Biochemist: The target is septation protein SpoVG from Heliobacterium: MKVTDVTIRKSFEDSDLEAIVSVTFNDYFVVHDIKIIKEQNNYYIEMPKHKRADGQLVNIASPTNPTVMQEITKAIIRAYQENAVSEDSMAKQD

The starting minibinder is: PILEVSADSDPEELKKKAEEVIAEVKKENKGGDADLDDLIAMMQSNLGYAEDRIEELKALAANS

This is the structural model for those sequences.
Amino acid sequence: MKVTDVTIRKSFEDSDLEAIVSVTFNDYFVVHDIKIIKEQNNYYIEMPKHKRADGQLVNIASPTNPTVMQEITKAIIRAYQENAVSEDSMAKQD
Amino acid sequence: PILEVSADSDPEELKKKAEEVIAEVKKENKGGDADLDDLIAMMQSNLGYAEDRIEELKALAANS
């Protein structure tokens, strides 16, 4: 499974929640409201959830095994960091 | 075709679109590409979510 785009929708300064992003997988599947979380210099993602009437949280979309979850987590965070670095590099070189 | 999902997506429209896009990706995956198999599985989890949301909304409407 390939991450083909990461678009930053909202950024936060004073929170473990660093950003809300939209991620495109293989140019077929766009998942909105993926959260980028930074804790103790480690990055994590949180897949979007729905809260049922009984208070249960369920994933709107999720990988079916932990190996795929690890791979998409790594790819999303790498692409997120590259977007931030690219913007900084562009501003410095201009 | 592109399947777009968020927490605010209409589940009936989402189900219809998910079925369409899954079928298209399955057609592209005749060679058994593992990357596309993983994509199909994730889109199928979203289809299951949409179906469960439809049933949840029907139950809430019946009780109101």

Structural biologist: All structures and outcomes here come from computational prediction, and real binding may differ.

Biochemist: Is predicted binding up, down or flat after the binder mutations Ala7Asp/Asn46Ser?

Structural biologist: Up, so this becomes the parent. Loop residue Ala7 only grazes the target, whereas Asp7 hydrogen-bonds to target His50 and rests against Ile60. In the second helix, Ser46 retains asparagine's hydrogen bond to the target's Ile60 backbone. Either mutation could be responsible.

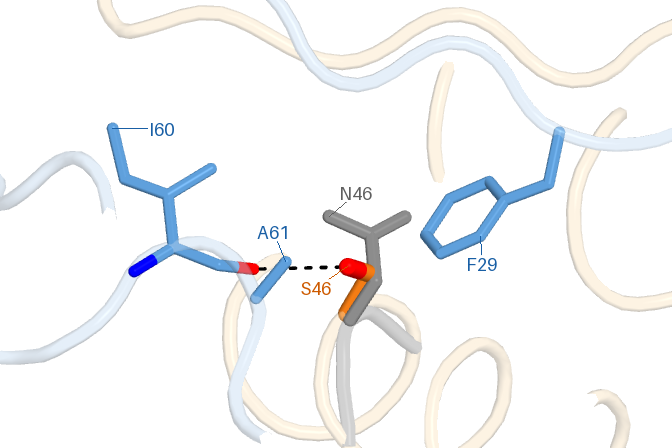
Asn46Ser near target Phe29, Ile60 and Ala61, with the old side chain gray, the new orange and the target blue. Each close-up shows one of several predicted models, with close polar atoms joined by dashes; the text counts only contacts that most of the models share.

Biochemist: Does Ile2Glu/Leu3Gly/Ala41Met leave modelled binding better or worse than the parent's?

Structural biologist: Far worse, with no reliable bound arrangement. In the parent, Leu3 lies in a strand that pairs with target Tyr28 and Val30, its side chain against Phe29. Glycine may loosen that strand, though the other mutations could contribute.

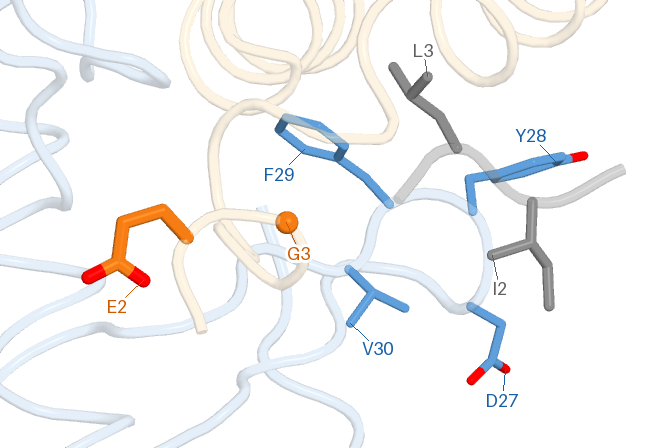
Leu3Gly and Ile2Glu overlaid on the parent's pose, near target Tyr28, Phe29 and Val30.

Biochemist: True or false: Ser46Val/Tyr49Val weakens predicted binding.

Structural biologist: True. Val46 cannot make serine's hydrogen bond, and Val49 hardly reaches the surface Tyr49 covers on target His50, Val58 and Ile60. Binder Asp7 also loses its hold on His50.

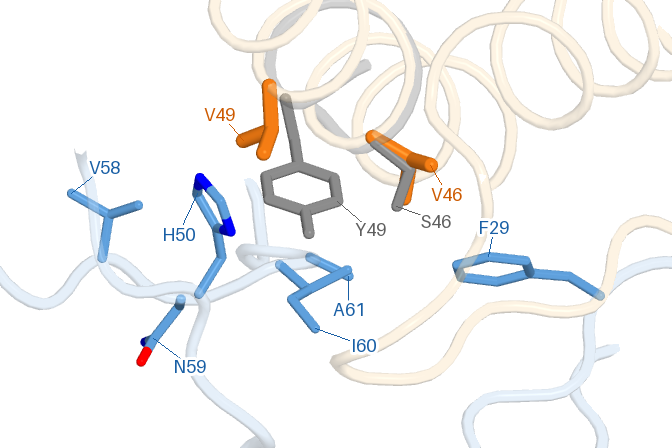
Tyr49Val and Ser46Val near target Phe29, His50, Val58 and Ile60.

Biochemist: Asp7Ala/Lys26Gln/Asp37Gln/Gly48Asp: keep or toss, going by predicted binding?

Structural biologist: Either; it is about equal, so the parent stays. Ala7 gives up the hydrogen bond to target His50, and the other three positions make no lasting contact. Asp7 may be dispensable, or a new salt bridge from binder Asp52 to target Arg52 may compensate.

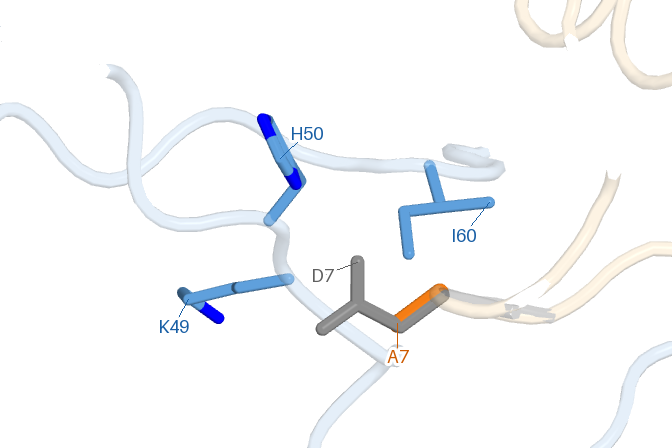
Asp7Ala near target Lys49, His50 and Ile60.

Biochemist: Up, down or flat in the prediction for Val25Thr/Ala41Ser?

Structural biologist: Flat, and neither is adopted. In the first helix, Thr25 trades packing on target Tyr28 for a hydrogen bond to it, while Ser41 touches target Thr64 as alanine does. Both sites seem to tolerate a small polar group.

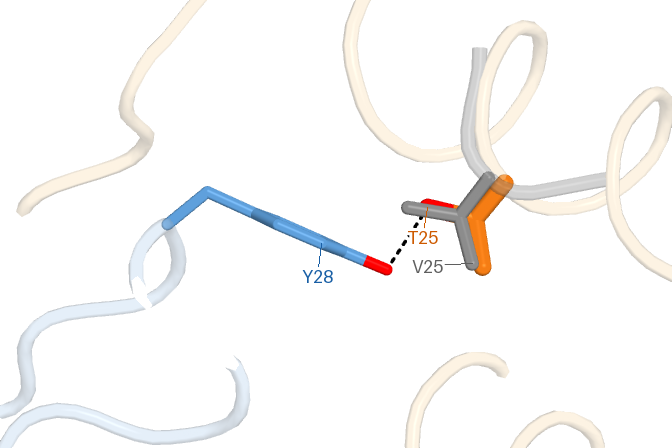
Val25Thr beside target Tyr28.

Biochemist: Tell me whether Glu19Lys/Asp33Ser/Asp35Glu/Ser45Asn is expected to bind better or worse.

Structural biologist: Better, and all four carry forward. Asp35 already touches target Met1 but sits near the like-charged Glu71. The longer Glu35 avoids that, reaches target Lys2 and hydrogen-bonds to Asn26, which plausibly helps. Asn45 preserves the bond to the target's Ser62 backbone, and positions 19 and 33 make no steady contact.

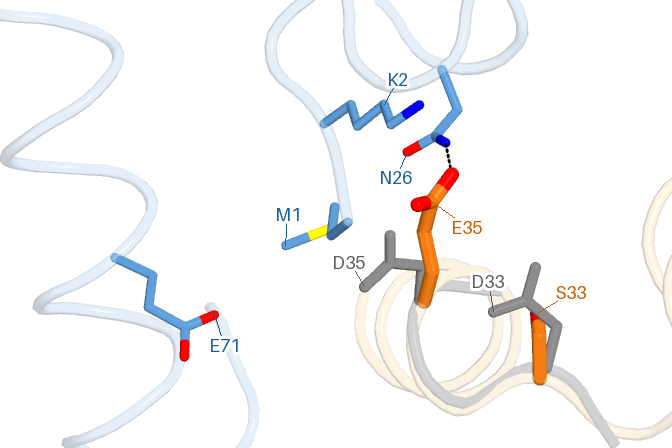
Asp35Glu and Asp33Ser with target Met1, Lys2, Asn26 and Glu71.

Biochemist: True or false: Leu3Met/Asn45Leu/Arg53Phe lowers computed affinity.

Structural biologist: True, sharply, and no convincing complex forms. Leucine cannot replace Asn45's side-chain hydrogen bond to target Ser62, and the other mutations alter residues lying on target Phe29 and His50. The blame cannot be divided.

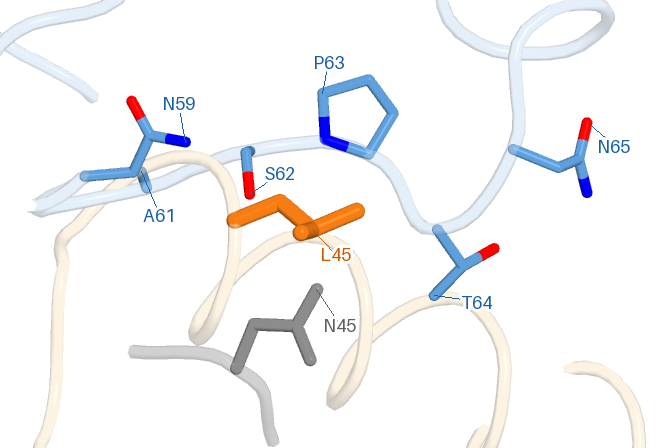
Asn45Leu overlaid on the parent's pose, near target Ser62, Pro63 and Thr64.

Biochemist: Would the predictions keep or toss Asp52Tyr/Arg53Gln?

Structural biologist: Toss; binding worsens. Gln53 still lies against target His50 and adds a hydrogen bond, while Tyr52 merely brushes target Arg52. Binder Ala41 and Leu60 lose small contacts, but nothing clearly explains the decline.

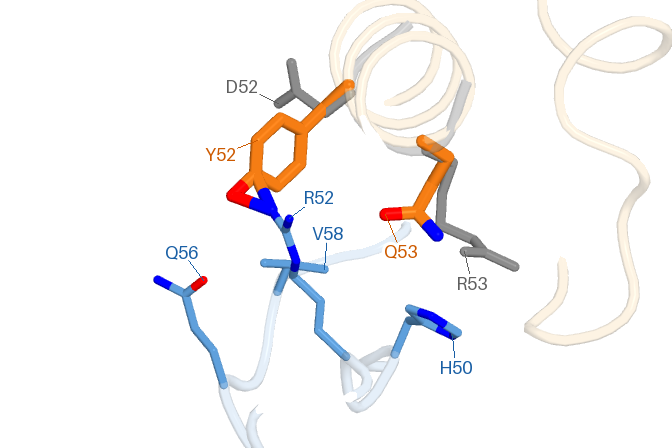
Arg53Gln and Asp52Tyr near target His50 and Arg52.

Biochemist: Does Ser6Ala/Met43Lys send modelled binding up, down or nowhere?

Structural biologist: Far down, with no dependable placement of the binder. In the parent, Ser6 touches target His32 and Met43 leans on Phe29. Putting a charge against that hydrophobic ring is the likelier problem, although it is not isolated.

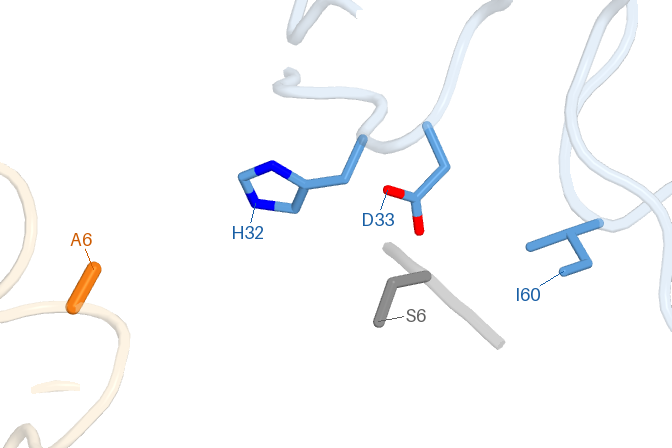
Ser6Ala overlaid on the parent's pose, near target His32, Asp33 and Ile60.

Biochemist: Is Asp7Phe/Glu35Pro/Ala41Val predicted to be better or worse than the parent?

Structural biologist: Worse. Phe7 leaves target His50 and Ile60 for Asp33. Pro35 retains a backbone bond to target Met1 but loses the Asn26 hydrogen bond and the packing on Met1 and Lys2. Val41 scarcely meets target Thr64. These losses apparently outweigh a few new contacts elsewhere.

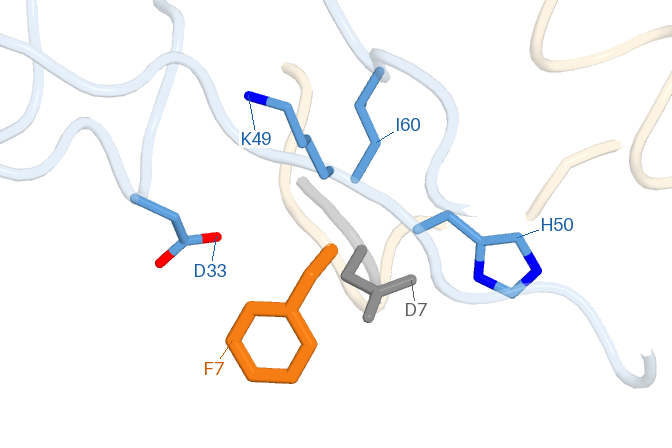
Asp7Phe near target Asp33, His50 and Ile60.

Biochemist: True or false: the expected binding is weaker with Leu39Asp/Ser46Ala.

Structural biologist: True, much weaker. Leu39 nestles among target Met1, Asn26, Tyr28 and Phe29. Aspartate hydrogen-bonds to Asn26 and Tyr28 but loses Phe29, and burying its charge is probably costly. Ala46 also forfeits the bond to the target's Ile60 backbone.

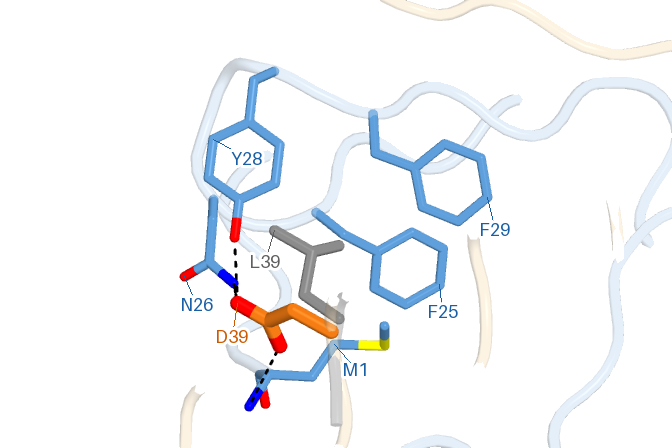
Leu39Asp among target Met1, Asn26, Tyr28 and Phe29.

Biochemist: Keep or toss Leu3Met/Glu4Asp/Glu28Asp/Leu39Tyr, on computed binding?

Structural biologist: Toss; it is far worse, and the binder finds no well-defined position. Tyrosine may be too bulky for Leu39's niche, and Asp4 may be too short for Glu4's hydrogen bond to target His32. Leu3Met is again a suspect.

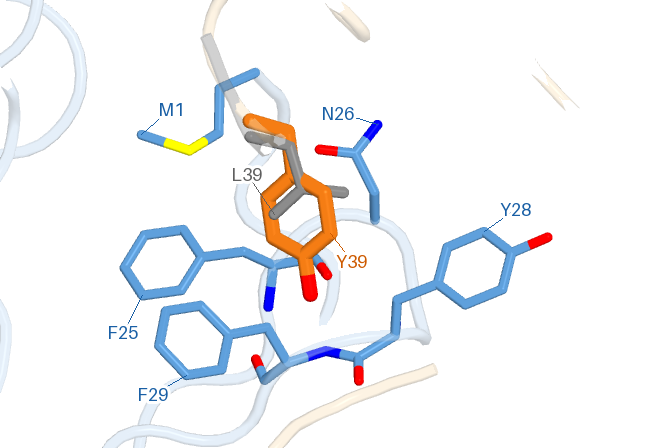
Leu39Tyr overlaid on the parent's pose, among target Met1, Phe25, Tyr28 and Phe29.

Biochemist: Which way does predicted binding go with Ile2Leu/Leu39Ser/Ala41His/Met42Ile?

Structural biologist: Steeply down, and the binder shifts. Ser39 barely reaches the patch leucine fills. Ile42 keeps target Met1, Phe29 and Pro63 but misses Phe25, Ala61 and Ser62, which the longer methionine spans. His41 leaves target Thr64. Leu2 gains packing on target Tyr28 and Val30, seemingly too little to offset a hollowed core.

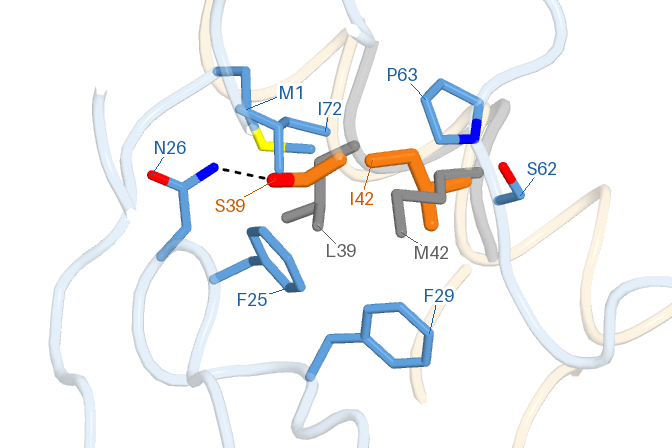
Met42Ile and Leu39Ser near target Met1, Phe25, Phe29 and Pro63.

Biochemist: Better or worse in the model with Leu3Phe/Glu35Asp?

Structural biologist: Far worse, without a trustworthy complex. Asp35 is compatible with binding in earlier parents, so suspicion falls on Phe3, whose ring may not fit beside target Phe29.

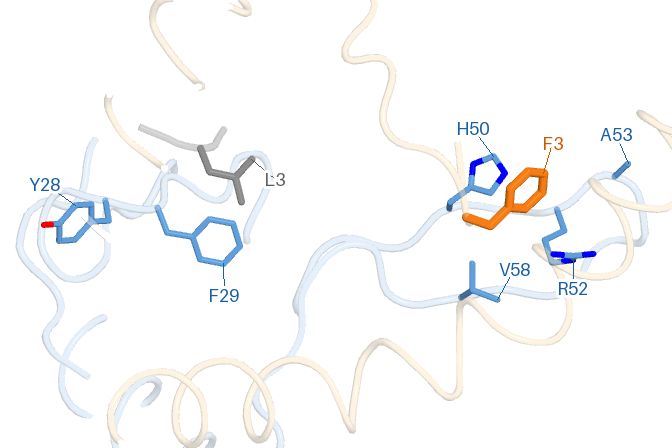
Leu3Phe overlaid on the parent's pose, with target Tyr28 and Phe29.

Biochemist: True or false: Pro1Gln/Asp38Gln/Ser64Gln makes a weaker binder in the prediction.

Structural biologist: False, it is stronger and becomes the parent. Asp38 touches target Val68 but lies near the negative Glu71. Neutral Gln38 removes that repulsion, keeps Val68, packs against target Met1 and hydrogen-bonds to its backbone. The terminal mutations make little or no contact, so Gln38 is the likeliest contributor.

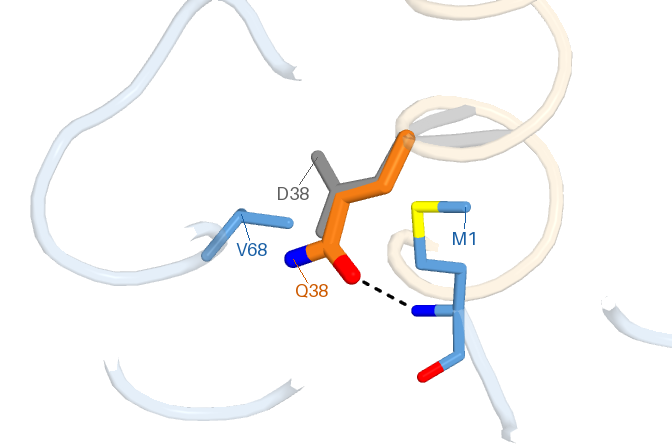
Asp38Gln near target Met1 and Val68.

Biochemist: Glu24Leu/Glu28Gln/Arg53Ala/Glu56Asp: keep or toss, by expected binding?

Structural biologist: Either; little changes, so the parent stands. Leu24 lies on target Tyr28 as glutamate does, and Gln28 adds a hydrogen bond there. Ala53 and Asp56 both let go of target His50, but Asp56 forms a salt bridge with target Arg52. Gains and losses may cancel.

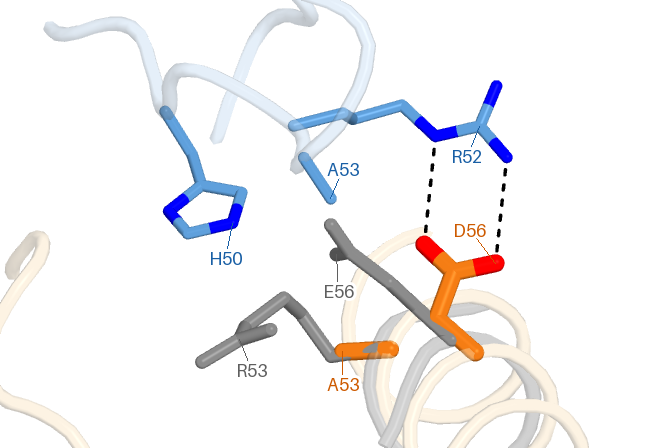
Glu56Asp and Arg53Ala near target His50, Arg52 and Ala53.

Biochemist: Which design is best overall?

Structural biologist: The one combining Ala7Asp/Asn46Ser, Glu19Lys/Asp33Ser/Asp35Glu/Ser45Asn and Pro1Gln/Asp38Gln/Ser64Gln. It is predicted to bind far better than the start, with a confidently modelled interface: QILEVSDDSDPEELKKKAKEVIAEVKKENKGGSAELDQLIAMMQNSLGYAEDRIEELKALAANQ

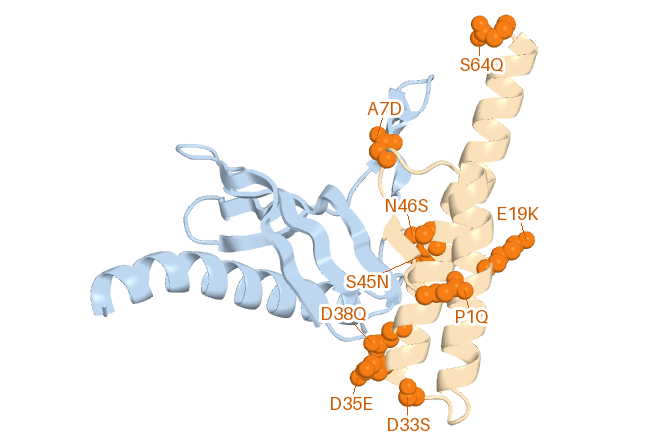
The final complex, with the target pale blue, the binder pale orange and the side chains that differ from the start as orange spheres.

Biochemist: What does this target want from a binder?

Structural biologist: The predictions favor a binder strand at positions 3 to 5 pairing with target Tyr28, Val30 and His32, and a hydrophobic cluster of binder Leu3, Val5, Leu39, Met42 and Met43 around target Phe29. Binder Tyr49 supplies a large ring over target His50, Val58 and Ile60.

Around that core, they favor hydrogen-bond donors at binder positions 45 and 46 for the target's Ser62 and Ile60 backbone, and the longer Glu35 and neutral Gln38 beside target Met1. Binder positions 25 and 28 appear more forgiving.

They disfavor replacing Leu3 or Leu39, shortening Met42 or Tyr49, putting charge against target Phe29 and leaving aspartates near target Glu71. Since every trial combines mutations, these single-position preferences remain inferences.